Antibody substitutions against survivin

The target is baculoviral IAP repeat containing 5, or survivin, a protein involved in cell division and the control of cell death.

Target sequence: MEALLKELLSMYNYESRLRTFTNWPFVKNCKCTPENMAKAGFIHCRSANEPDVAKCFFCLIELEGWEPNDDPREEHAKRCSCGFLSLTKRFDDLTMEEYYMLEMMRLRIFLVSVK

The site centres on a strand running from Leu60 to Glu64. Around it lie loops carrying the acidic Glu50, Asp52, Glu67 and Asp70, and a helix presenting Glu75, Lys78 and Arg79. The binder is an antibody Fv.

Starting design: VH: EVQLVESGGGLVQPGGSLRLSCAASGFTTSPGSMNWVRQAPGKGLEWVGEISYKDGKVTTHYAESVKGRFTISRDDSKNSLYLQMNSLKTEDTAVYYCARRKMVVFPGLGPVGDFDPWGQGTTVTVSS VL: DIVMTQTPLSLSVTPGQPASISCKSSQSLLYAGGIRVLNWVLQKPGQSPQRLIYEASNRASGVPDRFSGSGSGTDFTLKISRVEAEDVGVYYCMQGFPPYTFGQGTKLEIK

Predicted complex (target, then binder):
């Protein structure tokens, strides 16, 4: 429980997300660079021989089949109203109330999607 | 830019066998999940089968019309996809396309997706 | 398997006029996150299929603004606001829950 919470909280950090992108296929002359992927909340999902699979750390949506001209923020926003994409300040600067509202938004997305 | 090029089509008699190839470029290691889709002359598109990786394990799925006769495999070192077609029937006459899957997965649910890009196709004719 | 039914199967349109194609599925294509798993594929004469619209309403890269997709549940529509000569071909809807299935196709011609 505590270890899973720490892992979730660490992925609010941009540099932590950026470090997950190893052997990512799209490094130059593209919109979906590791930097832009991490900015959009993605982490690189590594399962054997799946080099272009990425998952949002917050809403857990997983996308495969990236192309150079795919804009990570746009592709993410098209598929869900992820509360992470709506943040205007750093996670460390959130009040407890703001954090709870963010997590309630995430839960609402899952409840509507599953139903 | 990811590109797919099929080859290996040709004329074969009913009951015969043929192996199609699909070469992928624009990836550094592996093209991910790949599919075969066919189109009989003057007809629409019909999905044939899929090969994908899940948790380090290769999985394949086939349309009922080809199950037991067709086998999909891949060679990651050559960035290539293969379709082995056995016990061919005249109904298998079609242009065969390979296509890369674009996929979305929510936690606890199965994947959904579509195809982009598609290859140029290779023609298989099964006739006596 | 999910059955996809397109109407009309053939469409002849004067250049500059709108066109509309209907696609109905035998069951809901709603997925998690509000994602509608209905796609449109265009096959131009003598060419391979190409991605046109994904997830009901998103245009694929390079697809002009005159193409739009809409719908939900089991009923979906592809619209072309002003048909051009380059739009001729066969339009297929496709549902994206494995095993994947396609509509019968709608052939678009210029009159």

Every structure and binding verdict here comes from computation, not experiment. Antibody residues are marked heavy or light, all others belong to the target, and numbering is sequential along each chain. Each design is built from and compared with the incumbent, the best design so far, and its substitutions carry forward only if it ranks higher.

Q: Heavy Ser30, in CDR-H1, just grazes Asn49. Can a design changing heavy serine 30 to tyrosine out-bind the incumbent?

A: No, it is predicted to fall far short. The antibody cannot be placed reliably, so the new contacts are unknown. A rigid aromatic ring may be too bulky beside this target loop.

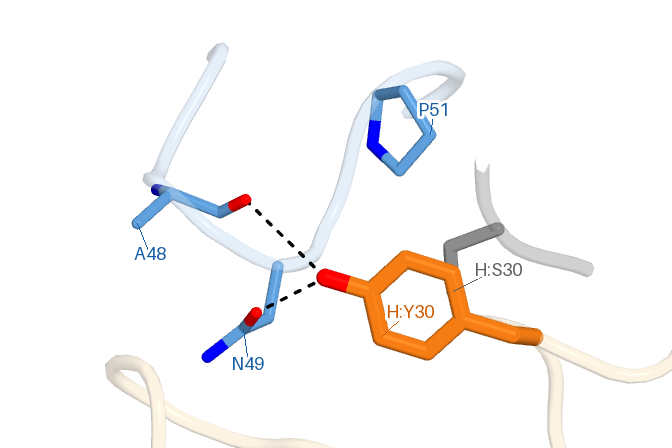
Heavy serine 30 to tyrosine is shown near Ala48, Asn49 and Pro51, with the old side chain gray, the new one orange and target residues blue. Only one of the repeated predictions is pictured each time, with dashes for its possible hydrogen bonds; the text counts only contacts that most of the models share.

Q: Heavy Arg100, in CDR-H3, forms a salt bridge with Asp52, rests against Gly65 and hydrogen-bonds to the Trp66 backbone. True or false: heavy arginine 100 to asparagine would cost some binding.

A: True, predicted binding is weaker, and no dependable arrangement emerges. Short, neutral asparagine probably lacks the reach and charge that suit this acidic surface.

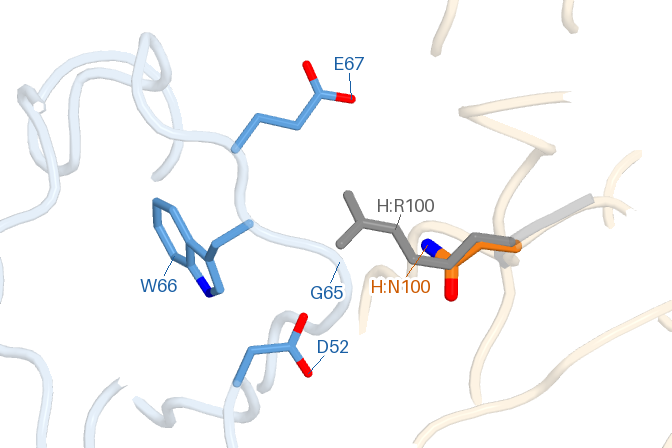
Heavy arginine 100 to asparagine is overlaid on the earlier pose near Asp52, Gly65 and Trp66.

Q: In CDR-H3, heavy Lys102 contacts Gly65 and pairs with Glu67 and Asp70, while heavy Val104 nestles among Ile61, Leu63 and Arg79. Could you kindly tell me whether heavy lysine 102 to threonine with heavy valine 104 to phenylalanine loses or gains affinity?

A: It loses a great deal of predicted affinity, and its placement is uncertain. Lost charge pairing, crowding by the ring, or both could be responsible.

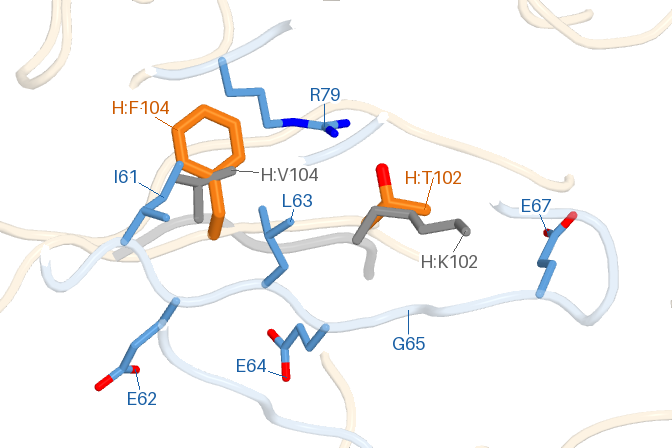
Heavy lysine 102 to threonine and valine 104 to phenylalanine appear with Ile61, Leu63, Glu67 and Arg79.

Q: Heavy Arg100 pairs with Asp52, and light Gly33, in CDR-L1, skims Arg79. Does heavy arginine 100 to tyrosine with light glycine 33 to glutamate improve binding?

A: No, modelled binding is far worse, with no trustworthy structure. Both substitutions make the antibody more negative, which may suit a largely acidic site poorly, but their effects cannot be separated.

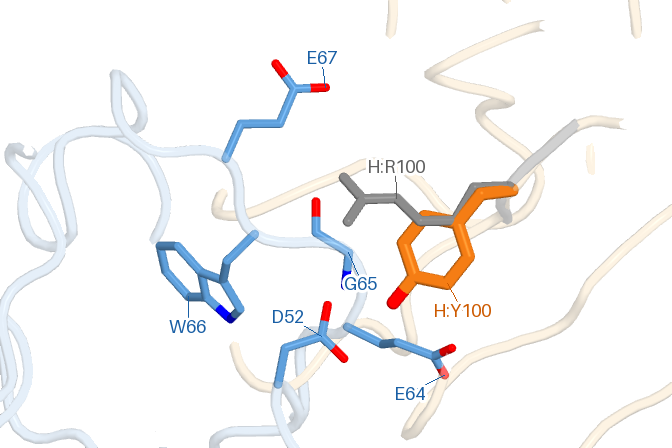
Heavy arginine 100 to tyrosine is overlaid on the earlier pose near Asp52, Gly65 and Trp66.

Q: Heavy Val104 sits against Ile61, Leu63 and Arg79. Can a design changing heavy valine 104 to histidine out-bind the incumbent?

A: No, it falls short in the prediction. Its contacts are unresolved, but a larger, polar ring plausibly fits this mostly hydrophobic patch less well than valine.

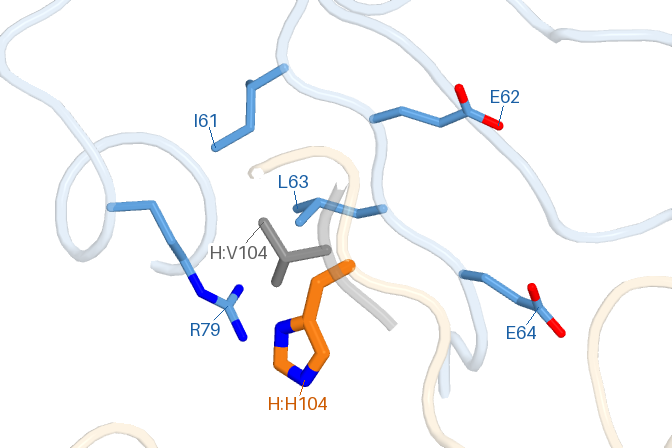
Heavy valine 104 to histidine is overlaid on the earlier pose near Ile61, Leu63 and Arg79.

Q: Heavy Met103, in CDR-H3, lies against Glu64, and their backbones hydrogen-bond. True or false: heavy methionine 103 to isoleucine would cost some binding.

A: False; predicted binding is retained, and the incumbent stays. Isoleucine makes the same contacts, probably because backbone pairing depends little on which hydrophobic side chain is attached.

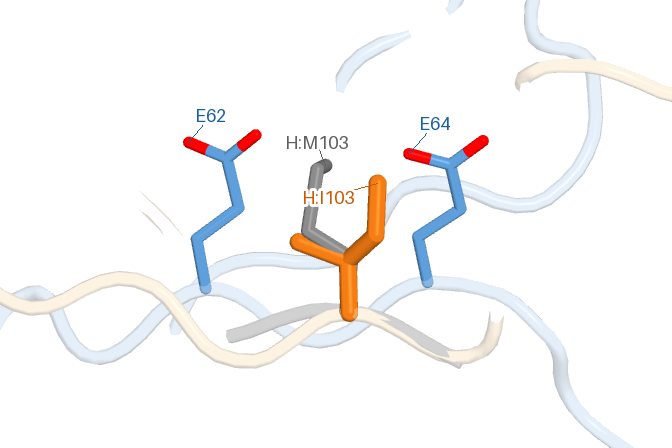
Heavy methionine 103 to isoleucine is shown beside Glu62 and Glu64.

Q: At that same position against Glu64, I'd be grateful to know whether heavy methionine 103 to arginine loses or gains affinity.

A: It gains predicted affinity and becomes the incumbent. Arginine keeps the existing contacts and adds salt bridges with Glu50, Glu62 and Glu64. Its long, positive side chain apparently engages an acidic cluster that methionine and isoleucine cannot pair with.

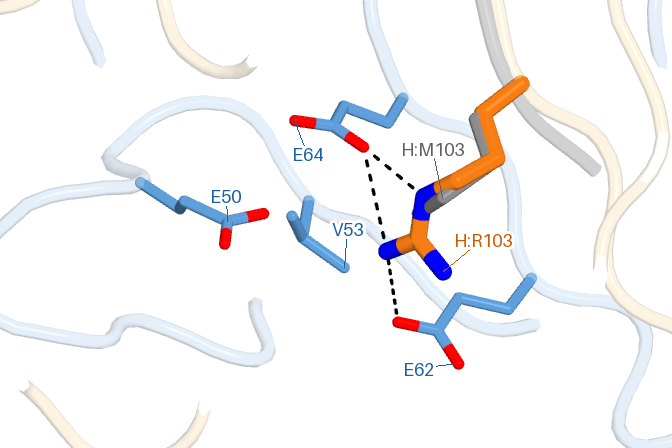
Heavy methionine 103 to arginine is shown among Glu50, Glu62 and Glu64.

Q: Heavy Arg103 now pairs with those glutamates, while light Tyr54, in the framework, hydrogen-bonds to Glu75 and Lys78. Does heavy arginine 103 to leucine with light tyrosine 54 to alanine improve binding?

A: No, computed binding is much worse, and the complex is poorly defined. Neither new side chain can make its predecessor's polar contacts, so the hold on both strand and helix may suffer.

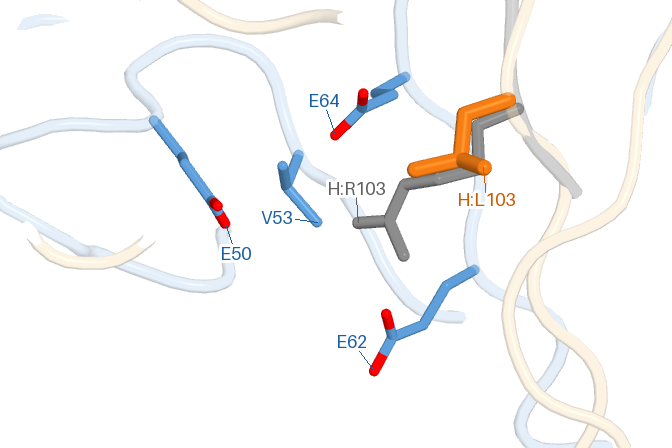
Heavy arginine 103 to leucine is shown among Glu50, Glu62 and Glu64.

Q: Heavy Pro107, in CDR-H3, leans on Leu60 and Ser113. Can a design changing heavy proline 107 to threonine out-bind the incumbent?

A: No, it is expected to bind less well. Threonine touches only Leu60. Heavy Thr29 gains contact with Pro25, but heavy Ser30 stops resting against Asn49 and heavy Arg100 loses its Asp52 salt bridge. Proline's rigidity may help position the loop.

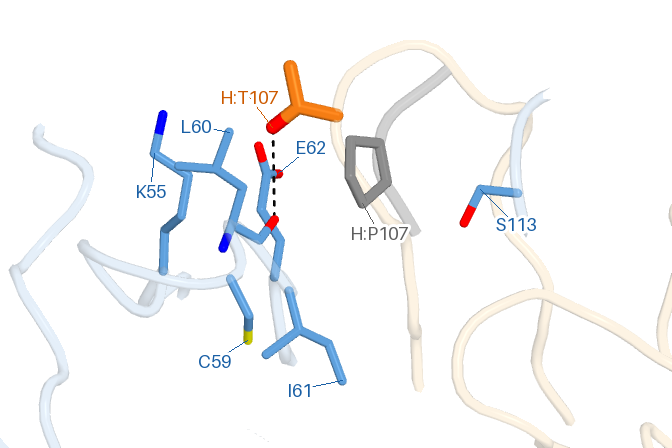
Heavy proline 107 to threonine appears with Leu60, Ile61 and Ser113.

Q: The backbone of heavy Ser33, in CDR-H1, hydrogen-bonds to Glu64, and heavy Val105, in CDR-H3, meets Glu62 through packing and backbone pairing. Could you please say whether heavy serine 33 to isoleucine with heavy valine 105 to isoleucine loses or gains affinity?

A: It loses predicted affinity. Heavy Ile105 keeps valine's contacts, but heavy Ile33 hardly reaches Glu64, and heavy Arg101 loses its salt bridge to that glutamate. Added bulk may disturb the bonding around Glu64, though neither substitution is tested alone.

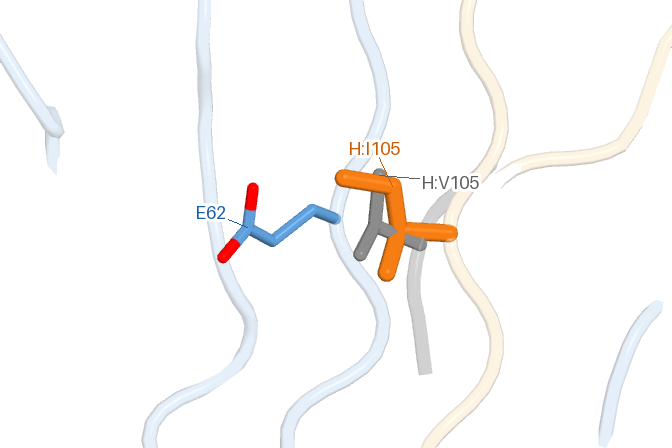
Heavy valine 105 to isoleucine is shown beside Glu62.

Q: In the incumbent, heavy Arg100 pairs with Asp52 and touches Gly65. Does heavy arginine 100 to leucine gain or lose affinity, if I may ask?

A: It loses affinity in the model. Leucine finds no lasting contact, and heavy Ser30 no longer rests against Asn49. As with asparagine, the missing length and charge are a likely cause.

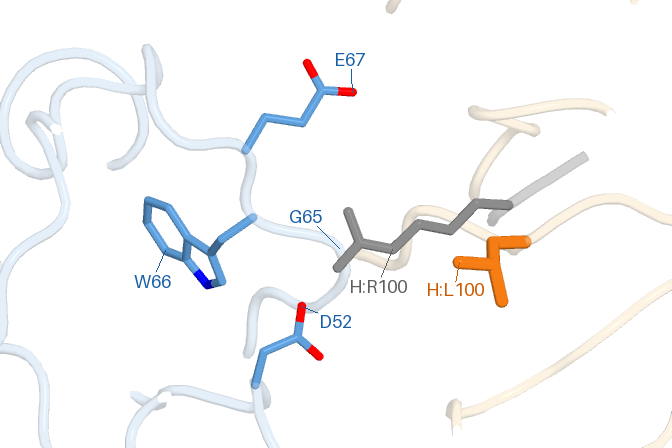
Heavy arginine 100 to leucine appears with Asp52, Gly65 and Trp66.

Q: Heavy Lys102 contacts Gly65 and forms a salt bridge with Glu67, while heavy Val105 lies along Glu62. Does heavy lysine 102 to histidine with heavy valine 105 to threonine improve binding?

A: No, the prediction is roughly neutral, so neither is kept. Histidine retains the Gly65 contacts and hydrogen-bonds to Glu67, perhaps partly replacing the salt bridge. Threonine keeps only the backbone bond to Glu62, and heavy Ser30 loses its packing with Asn49.

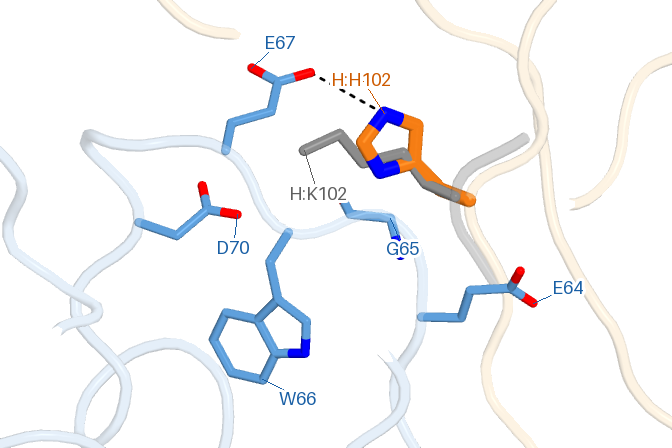
Heavy lysine 102 to histidine appears with Gly65, Glu67 and Asp70.

Q: Heavy Lys102 engages Gly65 and Glu67, and heavy Arg103 engages Glu50, Glu62 and Glu64. Can a design combining heavy lysine 102 to phenylalanine and heavy arginine 103 to lysine out-bind the incumbent?

A: No, its computed binding falls short. Phenylalanine lies against Leu63, Glu64, Gly65 and Arg79 without polar bonds. Heavy Lys103 pairs only with Glu64, and heavy Arg101 loses its bridge there. The new packing seemingly fails to repay the lost charge pairing.

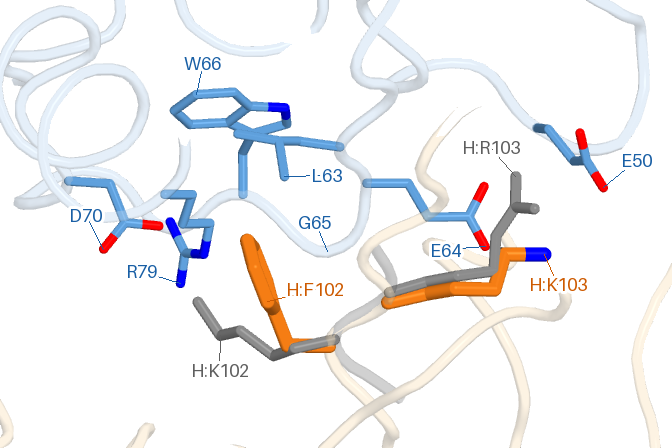
Heavy lysine 102 to phenylalanine and arginine 103 to lysine appear with Leu63, Glu64, Gly65 and Arg79.

Q: Heavy Ser30 now touches Asn49 and hydrogen-bonds to its backbone. True or false: heavy serine 30 to methionine would cost some binding.

A: False; modelled binding is about the same, and the incumbent stays. Methionine has no stable partner, and the bridges from heavy Arg100 to Asp52 and heavy Arg101 to Glu64 disappear. However, heavy Thr28 now meets Phe26, and heavy Thr29 meets Pro25 and Asp52, which may compensate.

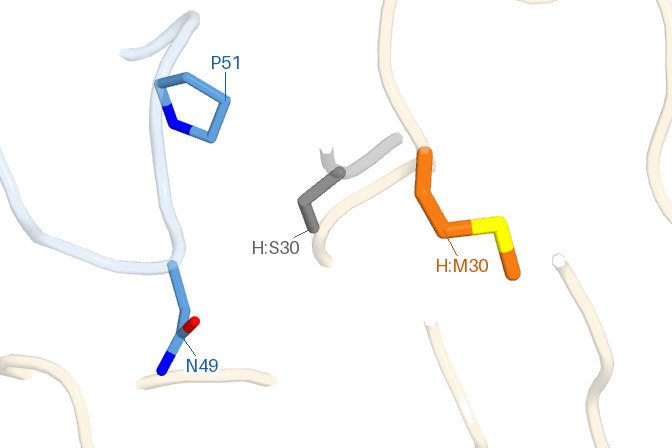
Heavy serine 30 to methionine is shown near Asn49 and Pro51.

Q: Heavy Val105 lies along Glu62, and heavy Asp116, in CDR-H3, sits near the similarly charged Glu67. I'd be thankful to learn whether heavy valine 105 to threonine with heavy aspartate 116 to serine loses or gains affinity.

A: It gains a great deal of predicted affinity, and both substitutions carry forward. Threonine keeps the Glu62 backbone bond, and serine hydrogen-bonds to Glu67. Light Ser61 gains a hydrogen bond to Asn69, while heavy Lys102 loses its packing with Glu67. Relief of charge repulsion is a plausible explanation, although no design isolates the serine.

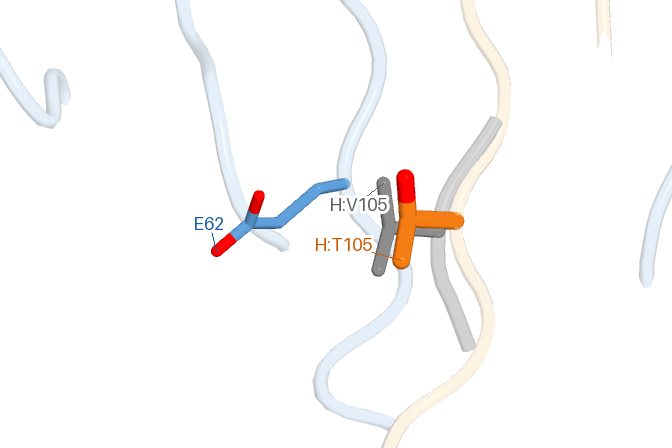
Heavy valine 105 to threonine is shown beside Glu62.

Q: In CDR-L1, light Gly33 skims Arg79 and light Ile35 rests against it. Does light glycine 33 to glutamine with light isoleucine 35 to leucine improve binding?

A: Yes, predicted binding improves, making this the incumbent. Glutamine reaches Cys80, leucine stays against Arg79, and heavy Phe106 now touches Arg79 too. Together the substitutions may give a closer fit around the end of the helix.

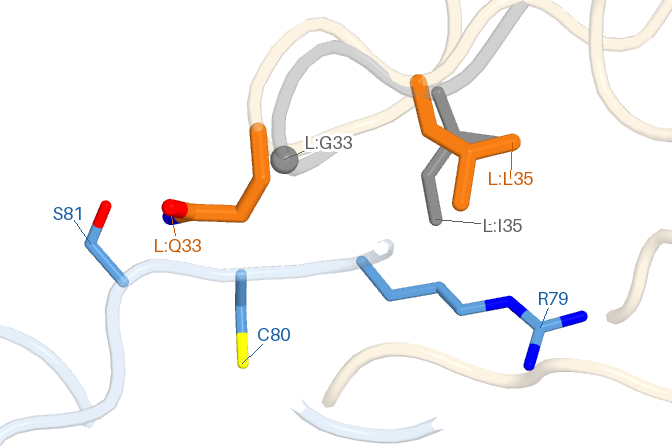
Light glycine 33 to glutamine and isoleucine 35 to leucine appear with Arg79, Cys80 and Ser81.

Q: Heavy Lys102 now contacts Gly65 and bridges to Glu67 and Asp70, while light Leu35 touches Arg79. Can a design combining heavy lysine 102 to histidine and light leucine 35 to isoleucine out-bind the incumbent?

A: No, it is predicted to fall short. Histidine contacts Gly65 and hydrogen-bonds to Glu67 but forms no salt bridges. Isoleucine still touches Arg79, whereas heavy Phe106 no longer does. Either loss could contribute.

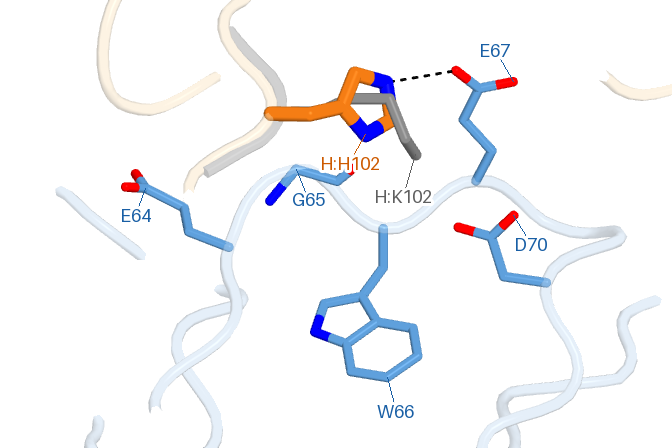
Heavy lysine 102 to histidine is shown near Gly65, Glu67 and Asp70.

The best design overall combines heavy methionine 103 to arginine, valine 105 to threonine and aspartate 116 to serine with light glycine 33 to glutamine and isoleucine 35 to leucine. Its interface is confidently modelled, and it is predicted to bind far better than the start.

Final design: VH: EVQLVESGGGLVQPGGSLRLSCAASGFTTSPGSMNWVRQAPGKGLEWVGEISYKDGKVTTHYAESVKGRFTISRDDSKNSLYLQMNSLKTEDTAVYYCARRKRVTFPGLGPVGDFSPWGQGTTVTVSS VL: DIVMTQTPLSLSVTPGQPASISCKSSQSLLYAQGLRVLNWVLQKPGQSPQRLIYEASNRASGVPDRFSGSGSGTDFTLKISRVEAEDVGVYYCMQGFPPYTFGQGTKLEIK

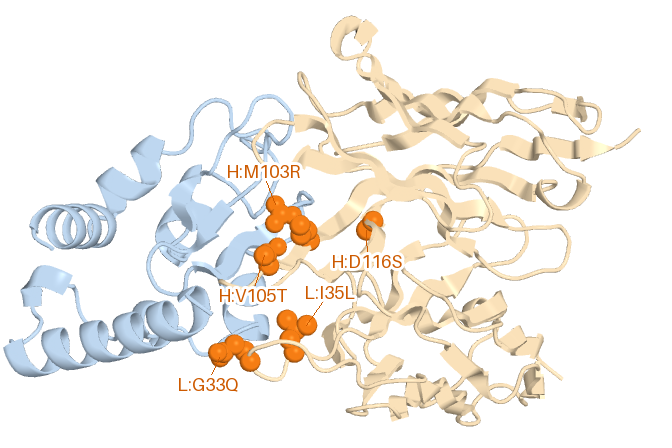
The whole final complex shows the target in pale blue, the antibody in pale orange and side chains that differ from the start as orange spheres.

The predictions favor a CDR-H3 that pairs its backbone with the target strand at heavy 103 and 105 and offers long, positive side chains to the surrounding acids. Arginine is preferred at heavy 100 and 103, and lysine is the safest choice at heavy 102, though that position changes only alongside others. The hydrophobic side of the strand suits compact valine at heavy 104 and proline at heavy 107.

They also favor small, neutral serine at heavy 116 together with threonine at heavy 105. Around the helix, they favor light Gln33 with light Leu35, alongside the retained hydrogen bonds of light Tyr54 and the salt bridge from light Glu55 to Arg79. They argue against rings at heavy 30 and 104, against removing positive charge from CDR-H3, and probably against an acidic side chain facing Glu67.